Engineer: The target is dimethyladenosine transferase from Sulfolobaceae.

Target sequence: MNYSQNFLVDQEIISRIVGYASELRPLIEIGCGKGNLSRFLNPDVCIELDSRLLPFLSQYNPVQGDARKLPVSRGQIVSSLPYSITSDFFVEVSRLDSFPRLLLVLQEDFVNKILDYPTFLSFLLNYYYRISELMVIPPKAFRPVPKVFSSLVLLERRRNYNEIVTEIIKCLSSYRNKTLKNASQLCGLSSTETRRVRDFKPWMVTELLGSVGISSA

Starting nanobody, numbered sequentially along the chain: QVQLQESGGGLVQAGGSLRLSCAASERTYDIRYVGWFRQGPGKEREFAAAIRMNSDATYYADSVKGRFTISRDNDKNTVYLQMNSLKPDDTAVYYCAAMLLSRRGGYDTEENYDYWGQGTQVTVSS

Structure prediction before any mutation:
Amino acid sequence: MNYSQNFLVDQEIISRIVGYASELRPLIEIGCGKGNLSRFLNPDVCIELDSRLLPFLSQYNPVQGDARKLPVSRGQIVSSLPYSITSDFFVEVSRLDSFPRLLLVLQEDFVNKILDYPTFLSFLLNYYYRISELMVIPPKAFRPVPKVFSSLVLLERRRNYNEIVTEIIKCLSSYRNKTLKNASQLCGLSSTETRRVRDFKPWMVTELLGSVGISSA
Amino acid sequence: QVQLQESGGGLVQAGGSLRLSCAASERTYDIRYVGWFRQGPGKEREFAAAIRMNSDATYYADSVKGRFTISRDNDKNTVYLQMNSLKPDDTAVYYCAAMLLSRRGGYDTEENYDYWGQGTQVTVSS
Repeated sequence: MNYSQNFLVDQEIISRIVGYASELRPLIEIGCGKGNLSRFLNPDVCIELDSRLLPFLSQYNPVQGDARKLPVSRGQIVSSLPYSITSDFFVEVSRLDSFPRLLLVLQEDFVNKILDYPTFLSFLLNYYYRISELMVIPPKAFRPVPKVFSSLVLLERRRNYNEIVTEIIKCLSSYRNKTLKNASQLCGLSSTETRRVRDFKPWMVTELLGSVGISSA
Repeated sequence: QVQLQESGGGLVQAGGSLRLSCAASERTYDIRYVGWFRQGPGKEREFAAAIRMNSDATYYADSVKGRFTISRDNDKNTVYLQMNSLKPDDTAVYYCAAMLLSRRGGYDTEENYDYWGQGTQVTVSS
């Protein structure tokens, strides 16, 4: 099972990432690669799917595992997630109250999706987390050099998981082209709001929910 | 500190085109959006278009979608607004603005923008 990887090699970028990690423990690094970040981050647990990388990680308590089924129960997560698993990771971690801080290197296209485009995922993340884009990481910070920019993003948990609210977000998001009045009816709710679901931007998720009678704390 | 200078405004007949430029004093990665806002006679200033720096994402107000195109030239630290099929209702002072990466909030909300140009007048005659 092979993954194509771009390893972070820019020491100034690495230093800045480490500087954004908090003192919250345990510190869990996901996708440690050859330990380029790990040697400065000093994680308590290193989760890596590719067993061929484990010899590089012996001093960081490596666990062979899949980020979509976390083998840890709590802590701060620091990761450069592969693009292909990022959505599944976020859906899973949003259900978990015990990971208050996620410090992630994400591709700019994904960051754009979760900040600017009204989808299930973007509403979900903006509901459960305070999202901060901390710095842009140019392609030259990696080897081999990727085609796209990345960003360091901080997600800080702001609400405990609520299955009812999550299912409402999921249902409304599936009718994004309908007015909220019509979408709410299809989702077993009521609203007089005539704007479409897609007219609520991701940062307006609490307004969206308020328009169908869900109060947000 | 980034300084922004608009240019390219002027008088044009309805149906015509203009290209506005927004030149930045220096290159920085700390800017999330560059946006164009406009203020017509007797109106509140309103969002027209924005581009997300360091990606290809662009955003438009419904009133200009399909007629305006925002783009950038990173080598020249310049953002452009190509305005086609101009209407008298497009008459306004056009401002370019830049939003810091550290801001929280959306591209269409002028209060989120940290740096503003002086504006350039566009007048569309019938």

Analyst: All structures and outcomes here are computed, and none has been tested experimentally.

Engineer: Do the binder edits R32F, Y33H and N54M increase binding, decrease it or leave it unchanged?

Analyst: Predicted binding decreases sharply. In the parent, R32 in CDR1 forms a salt bridge with the target's E133, neighbouring Y33 hydrogen-bonds to the target's D116, and N54 in CDR2 rests against the target's V136 and F149. This design cannot be placed reliably, so its contacts are unknown. Losing the charge that pairs with E133 may contribute.

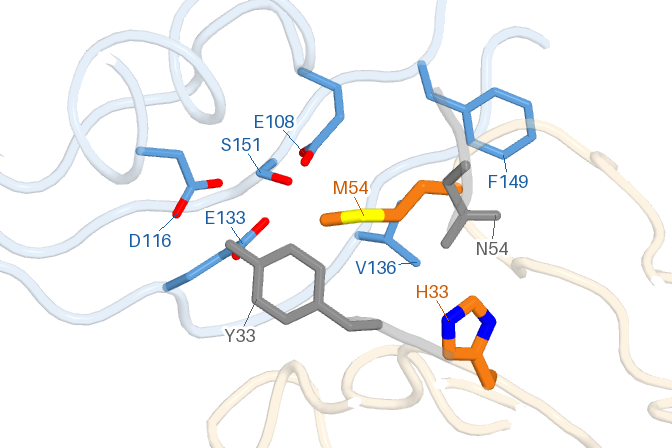
N54M and Y33H near target E108, D116, E133, V136 and F149, with old side chains gray, new ones orange and target residues blue. These views use one predicted model apiece and draw its polar contacts as dashes; only those that persist from model to model count as bonds in the text.

Engineer: What would you expect from N54V, D56A and R104Q?

Analyst: Probably stronger binding, so this design becomes the parent. In CDR3, R104 sits against the target's R130, positive beside positive. Neutral glutamine plausibly relieves that repulsion, while keeping the hydrogen bond to target S132 and adding one to the backbone of target I131. V54 offers a nonpolar surface to target V136 and F149 and also meets E108. Position 56 makes no lasting contact either way. The edits share the credit.

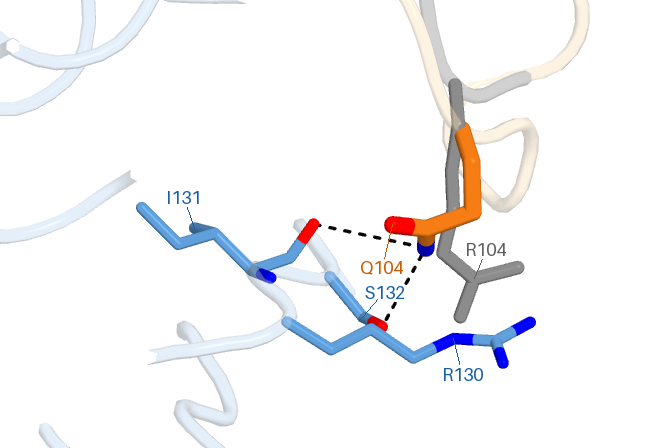
R104Q beside target R130, I131 and S132.

Engineer: With Y33R and V54D, is binding tighter or looser than the parent's?

Analyst: Much looser in the prediction, so the parent stays. R33 gains a salt bridge with the target's D116, and D54 hydrogen-bonds to its N112, but the pose shifts. Position 54 leaves its nonpolar patch, and the binder's R52 loses its salt bridge with target E133. The new polar contacts apparently cannot repay the disruption.

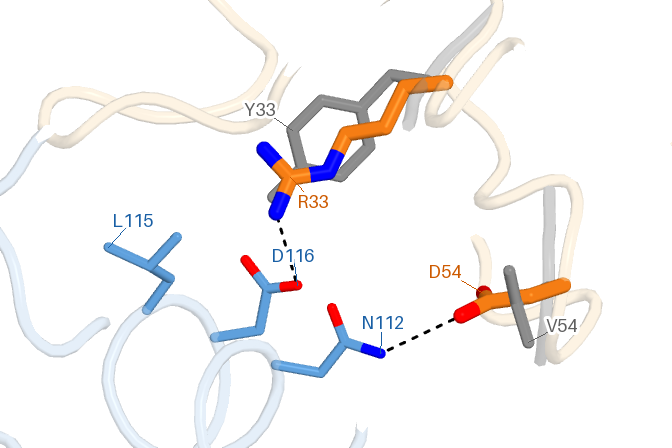
V54D and Y33R near target N112, L115 and D116, with the old binder laid onto the new pose.

Engineer: Can a design with S55A and S102V out-bind the parent?

Analyst: Yes, it is predicted to, and both edits carry forward. Each serine only grazes the target. A55 in CDR2 now nestles against target E108 and hydrogen-bonds to it through its own backbone, while V102 in CDR3 lies against target L115 and E133. The binder's R32 also gains a salt bridge with E108. Small nonpolar side chains seem to fit these spots more snugly.

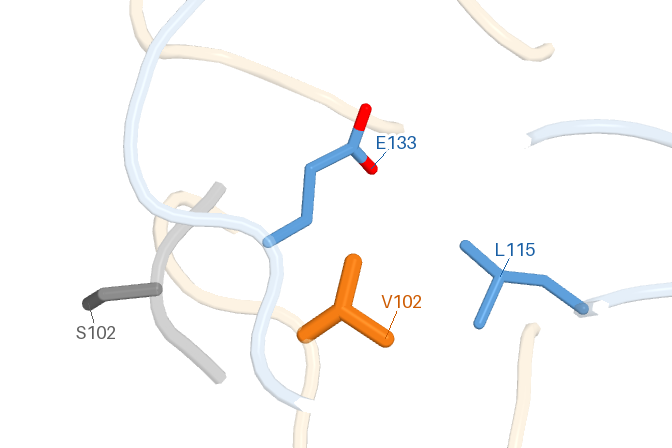
S102V beside target L115 and E133, with the old binder laid onto the new pose.

Engineer: Predict the consequence of L101V and E110P for target engagement.

Analyst: Probably stronger engagement, making this the new parent. Valine at 101 touches the target's L134 just as leucine does, and position 110 has no steady contact before or after. The binder's R103 gains a backbone hydrogen bond to target S132, though R32 loses its bridge to target E108. Proline and branched valine may restrain CDR3 usefully, but the contacts do not settle the cause.

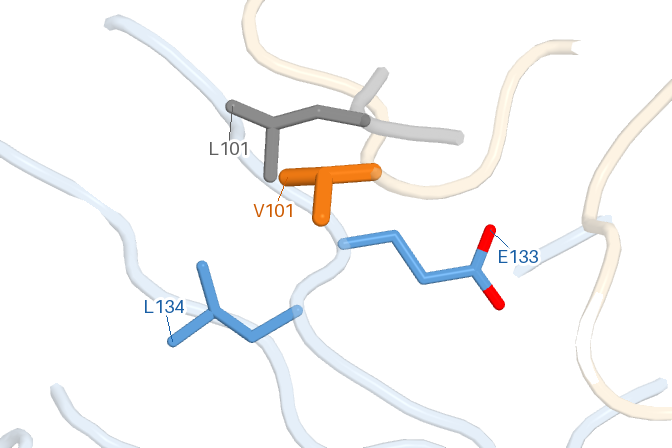
L101V beside target E133 and L134.

Engineer: How would you classify the effect of Y29F and G105D?

Analyst: A large predicted decrease. Position 29 in CDR1 stays peripheral, brushing target F149 instead of V136. D105 in CDR3 gains a backbone hydrogen bond to target W203, which glycine only skims. However, the binder's Y33 no longer lies against target D116, V101 leaves target L134, and R103 loses its bond to target S132. Replacing flexible glycine may reshape the loop.

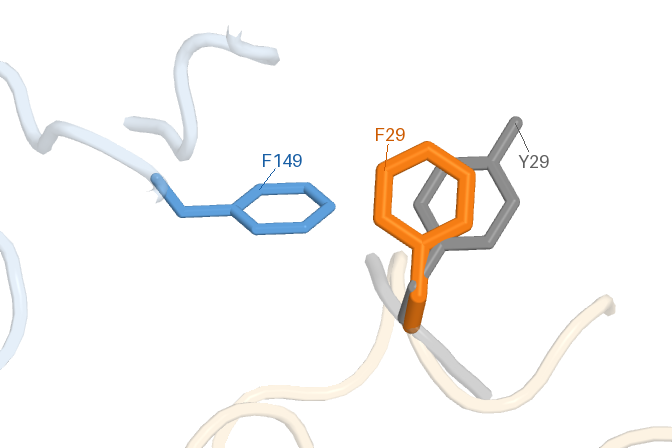
Y29F beside target F149.

Engineer: What should R32L, R52K and V102Y do to binding strength?

Analyst: Probably weaken it greatly. L32 still touches the target's E133 but cannot pair with its charge. K52 in CDR2 preserves arginine's salt bridges to target E108 and E133, and Y102 keeps valine's backbone hydrogen bond to E133 while touching target L115. Yet the binder's Y33 loses its hold on target D116, so keeping the charge at 52 does not rescue this combination.

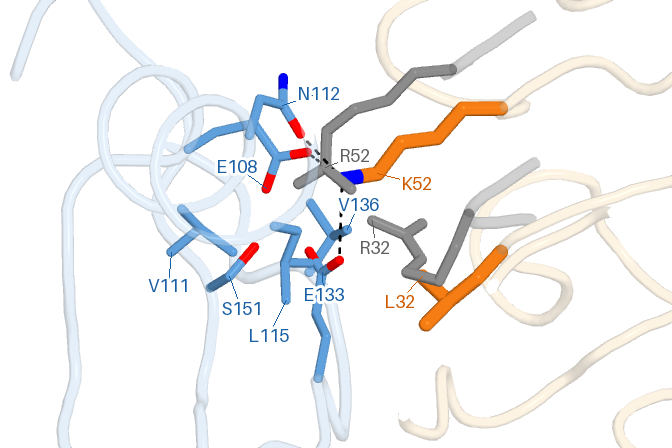
R52K and R32L among target E108, N112, E133 and V136.

Engineer: Does the design with G105R and G106S bind more tightly or more loosely?

Analyst: Far more loosely, as modelled. R105 leans on the target's W203, while S106, like the glycine it replaces, hardly reaches it. The binder again loses Y33's packing against target D116 and V101's against L134. These glycines may allow a CDR3 shape that residues with side chains adopt less easily.

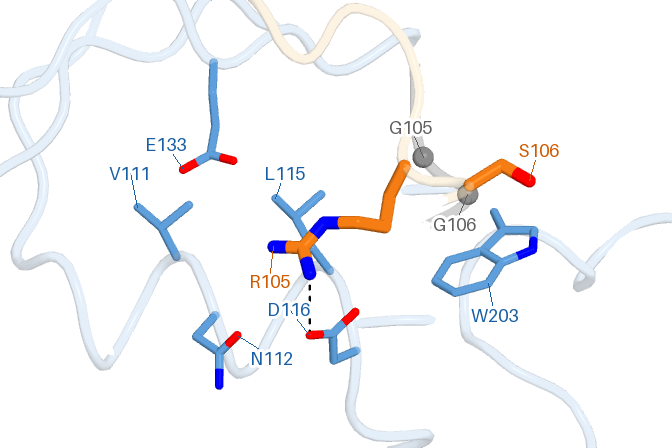
G105R and G106S near target L115, D116 and W203.

Engineer: Can R32H with G105L beat the parent?

Analyst: No, it is predicted to fall far short. H32 lies against target E133, M135 and V136, but the salt bridge is gone, as expected for a mostly neutral side chain. L105 makes a backbone hydrogen bond to target W203, and the binder's Y33, V101 and R103 lose the same contacts as with D105. Acidic, basic and nonpolar replacements at 105 now share a pattern, although each has a companion edit.

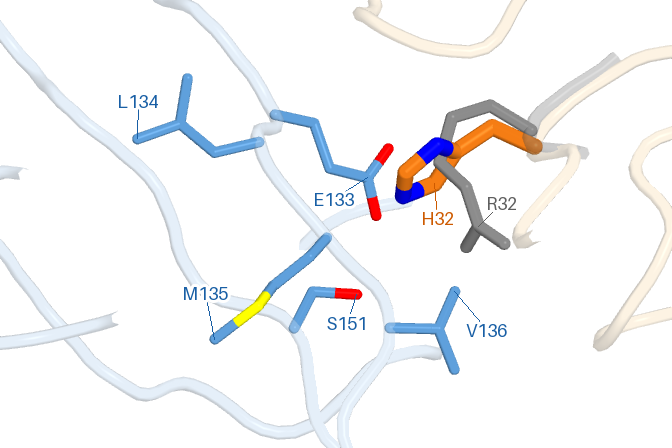
R32H beside target E133, M135 and V136.

Engineer: What follows for engagement from R52N and D108M?

Analyst: Probably much weaker engagement. The parent's R52 bridges the target's E108 and E133, whereas the binder's D108 in CDR3 merely brushes target W203. No trustworthy pose emerges for this design. Short, neutral asparagine cannot replace those salt bridges, making it the likelier cause.

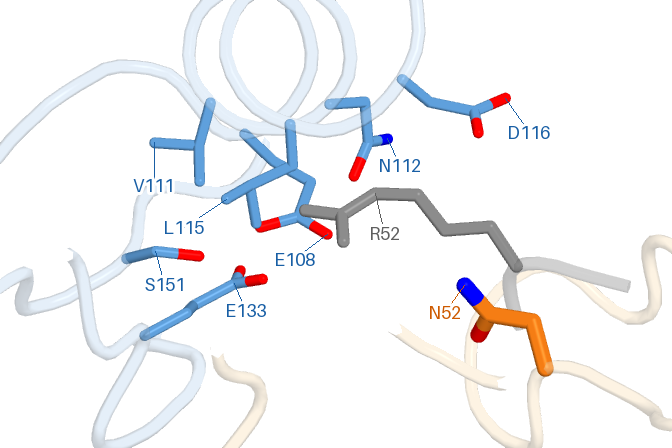
R52N near target E108, N112 and E133.

Engineer: Does binding rise, fall or hold with V54Y and R103P?

Analyst: It falls steeply in the prediction. Y54 keeps contact with target F149 but trades E108 for V136. P103 loses the backbone hydrogen bond to target S132 and only grazes I131. Proline has no amide hydrogen and restricts the backbone, which could disturb CDR3 along this target strand. The binder's Y33 and V101 also lose their packing.

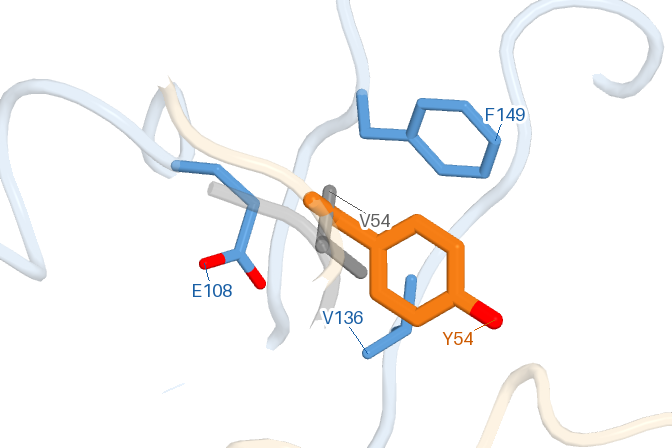
V54Y beside target E108, V136 and F149.

Engineer: What do you expect of V102P and Y107F?

Analyst: Probably weaker binding, though the drop is less severe. P102 touches target L134 but gives up the backbone-to-backbone hydrogen bond with target E133, and the binder's R103 loses its bond to target S132. F107 in CDR3 keeps tyrosine's contacts with target D116 and W203 and adds K201. That makes proline the likelier liability, although neither edit appears alone.

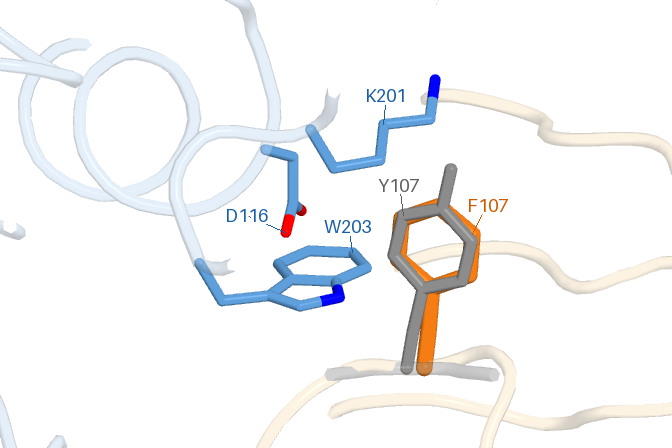
Y107F beside target D116, K201 and W203.

Engineer: Is binding tighter or looser with R32K, A57S and Y59N?

Analyst: The predicted binding is much looser. K32 lies against target E133, M135 and V136 without forming arginine's salt bridge, despite its charge. In CDR2, S57 loses alanine's glancing contacts. Y59 hydrogen-bonds to target N112 and D116, while the shorter N59 only brushes target K201. The binder's Y33 and Y107 also stop packing against D116, suggesting that these tyrosines support one another.

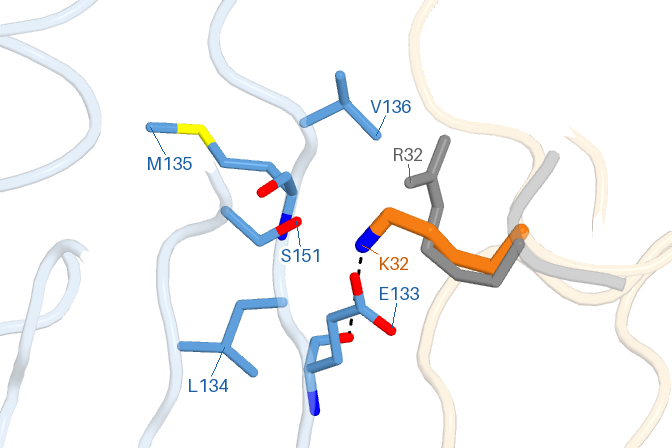
R32K beside target E133, M135 and V136.

Engineer: Can the V54N and V102H design out-bind the parent?

Analyst: No, the prediction puts it far behind. N54 restores the starting residue and touches target E108 and F149, as valine does, but with a polar amide. H102 keeps the backbone hydrogen bond to target E133 while losing the packing there, and the binder's R32 no longer lies snugly against target E133 and V136. Compact nonpolar side chains seem better suited to these sites.

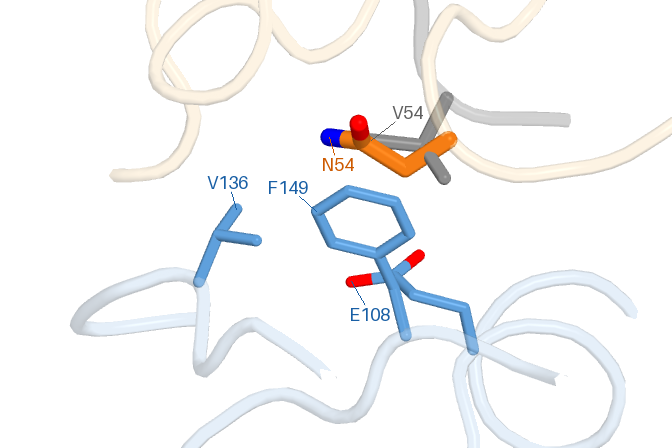
V54N beside target E108, V136 and F149.

Engineer: Predict how R52N, Y59N and L100M affect engagement.

Analyst: Probably a large weakening, with a pose too uncertain to read. L100 in CDR3 has no lasting target contact in the parent. The other edits remove the arginine that pairs with target E108 and E133 and the tyrosine that bonds to target N112 and D116. Both designs carrying N52 lack a dependable pose, which points toward a need for arginine's reach and charge.

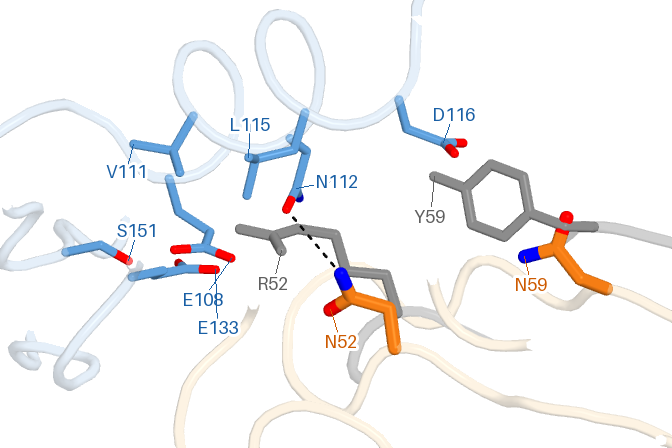
R52N and Y59N near target E108, N112, D116 and E133.

Engineer: How do you classify R52K with A55K?

Analyst: As a large decrease in predicted binding. The pose shifts, and neither lysine holds a steady contact, even though the parent's R52 and A55 sit beside the target's acidic E108. The binder's Y33 also leaves target D116. Since K52 keeps its salt bridges in the earlier design, the long side chain at 55 may be what disrupts this one.

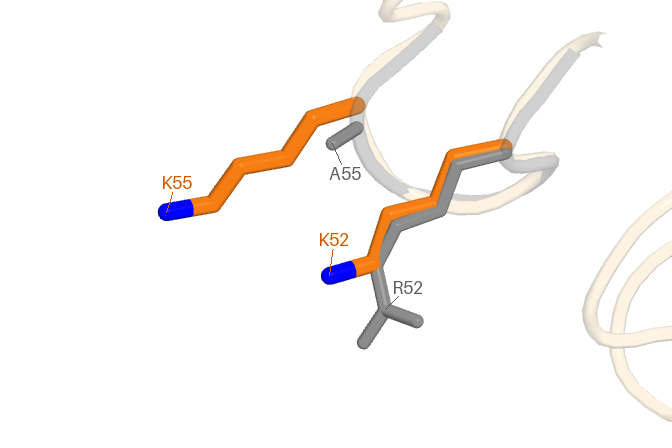
R52K and A55K, with the old binder laid onto the new pose and no target residue close enough to draw.

Engineer: Which design is best overall?

Analyst: The one carrying N54V, S55A, D56A, L101V, S102V, R104Q and E110P. It is predicted to bind far better than the start, with a confidently modelled interface.

Final sequence: QVQLQESGGGLVQAGGSLRLSCAASERTYDIRYVGWFRQGPGKEREFAAAIRMVAAATYYADSVKGRFTISRDNDKNTVYLQMNSLKPDDTAVYYCAAMLVVRQGGYDTPENYDYWGQGTQVTVSS

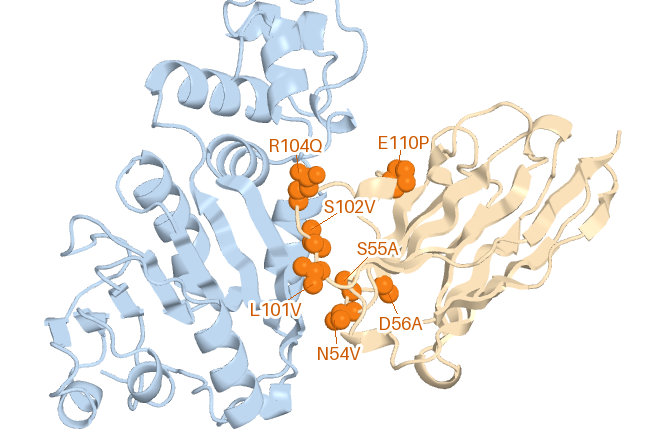
The final complex, with the target pale blue, the binder pale orange and side chains that differ from the start as orange spheres.

Engineer: What does this target want from a binder?

Analyst: The edits come in groups, so individual preferences are inferences. The predictions favor arginines at binder positions 32 and 52, both pairing with target E133 and the latter also with E108. They favor tyrosines at 33 and 59 to hydrogen-bond with target D116, and an aromatic ring at 107 against target D116 and W203.

Elsewhere they favor compact nonpolar side chains on the binder: valine at 54 against target F149, alanine at 55, and valines at 101 and 102 against target L134 and E133. Neutral glutamine at 104 suits the neighbourhood of target R130.

They disfavor replacing the binder's R32, R52 or G105, adding bulk or charge at 54 and 55, and putting proline at 102 or 103, where the backbone bonds to target E133 and S132. New contacts appear to count for little when the established ones around target D116 and E133 are lost.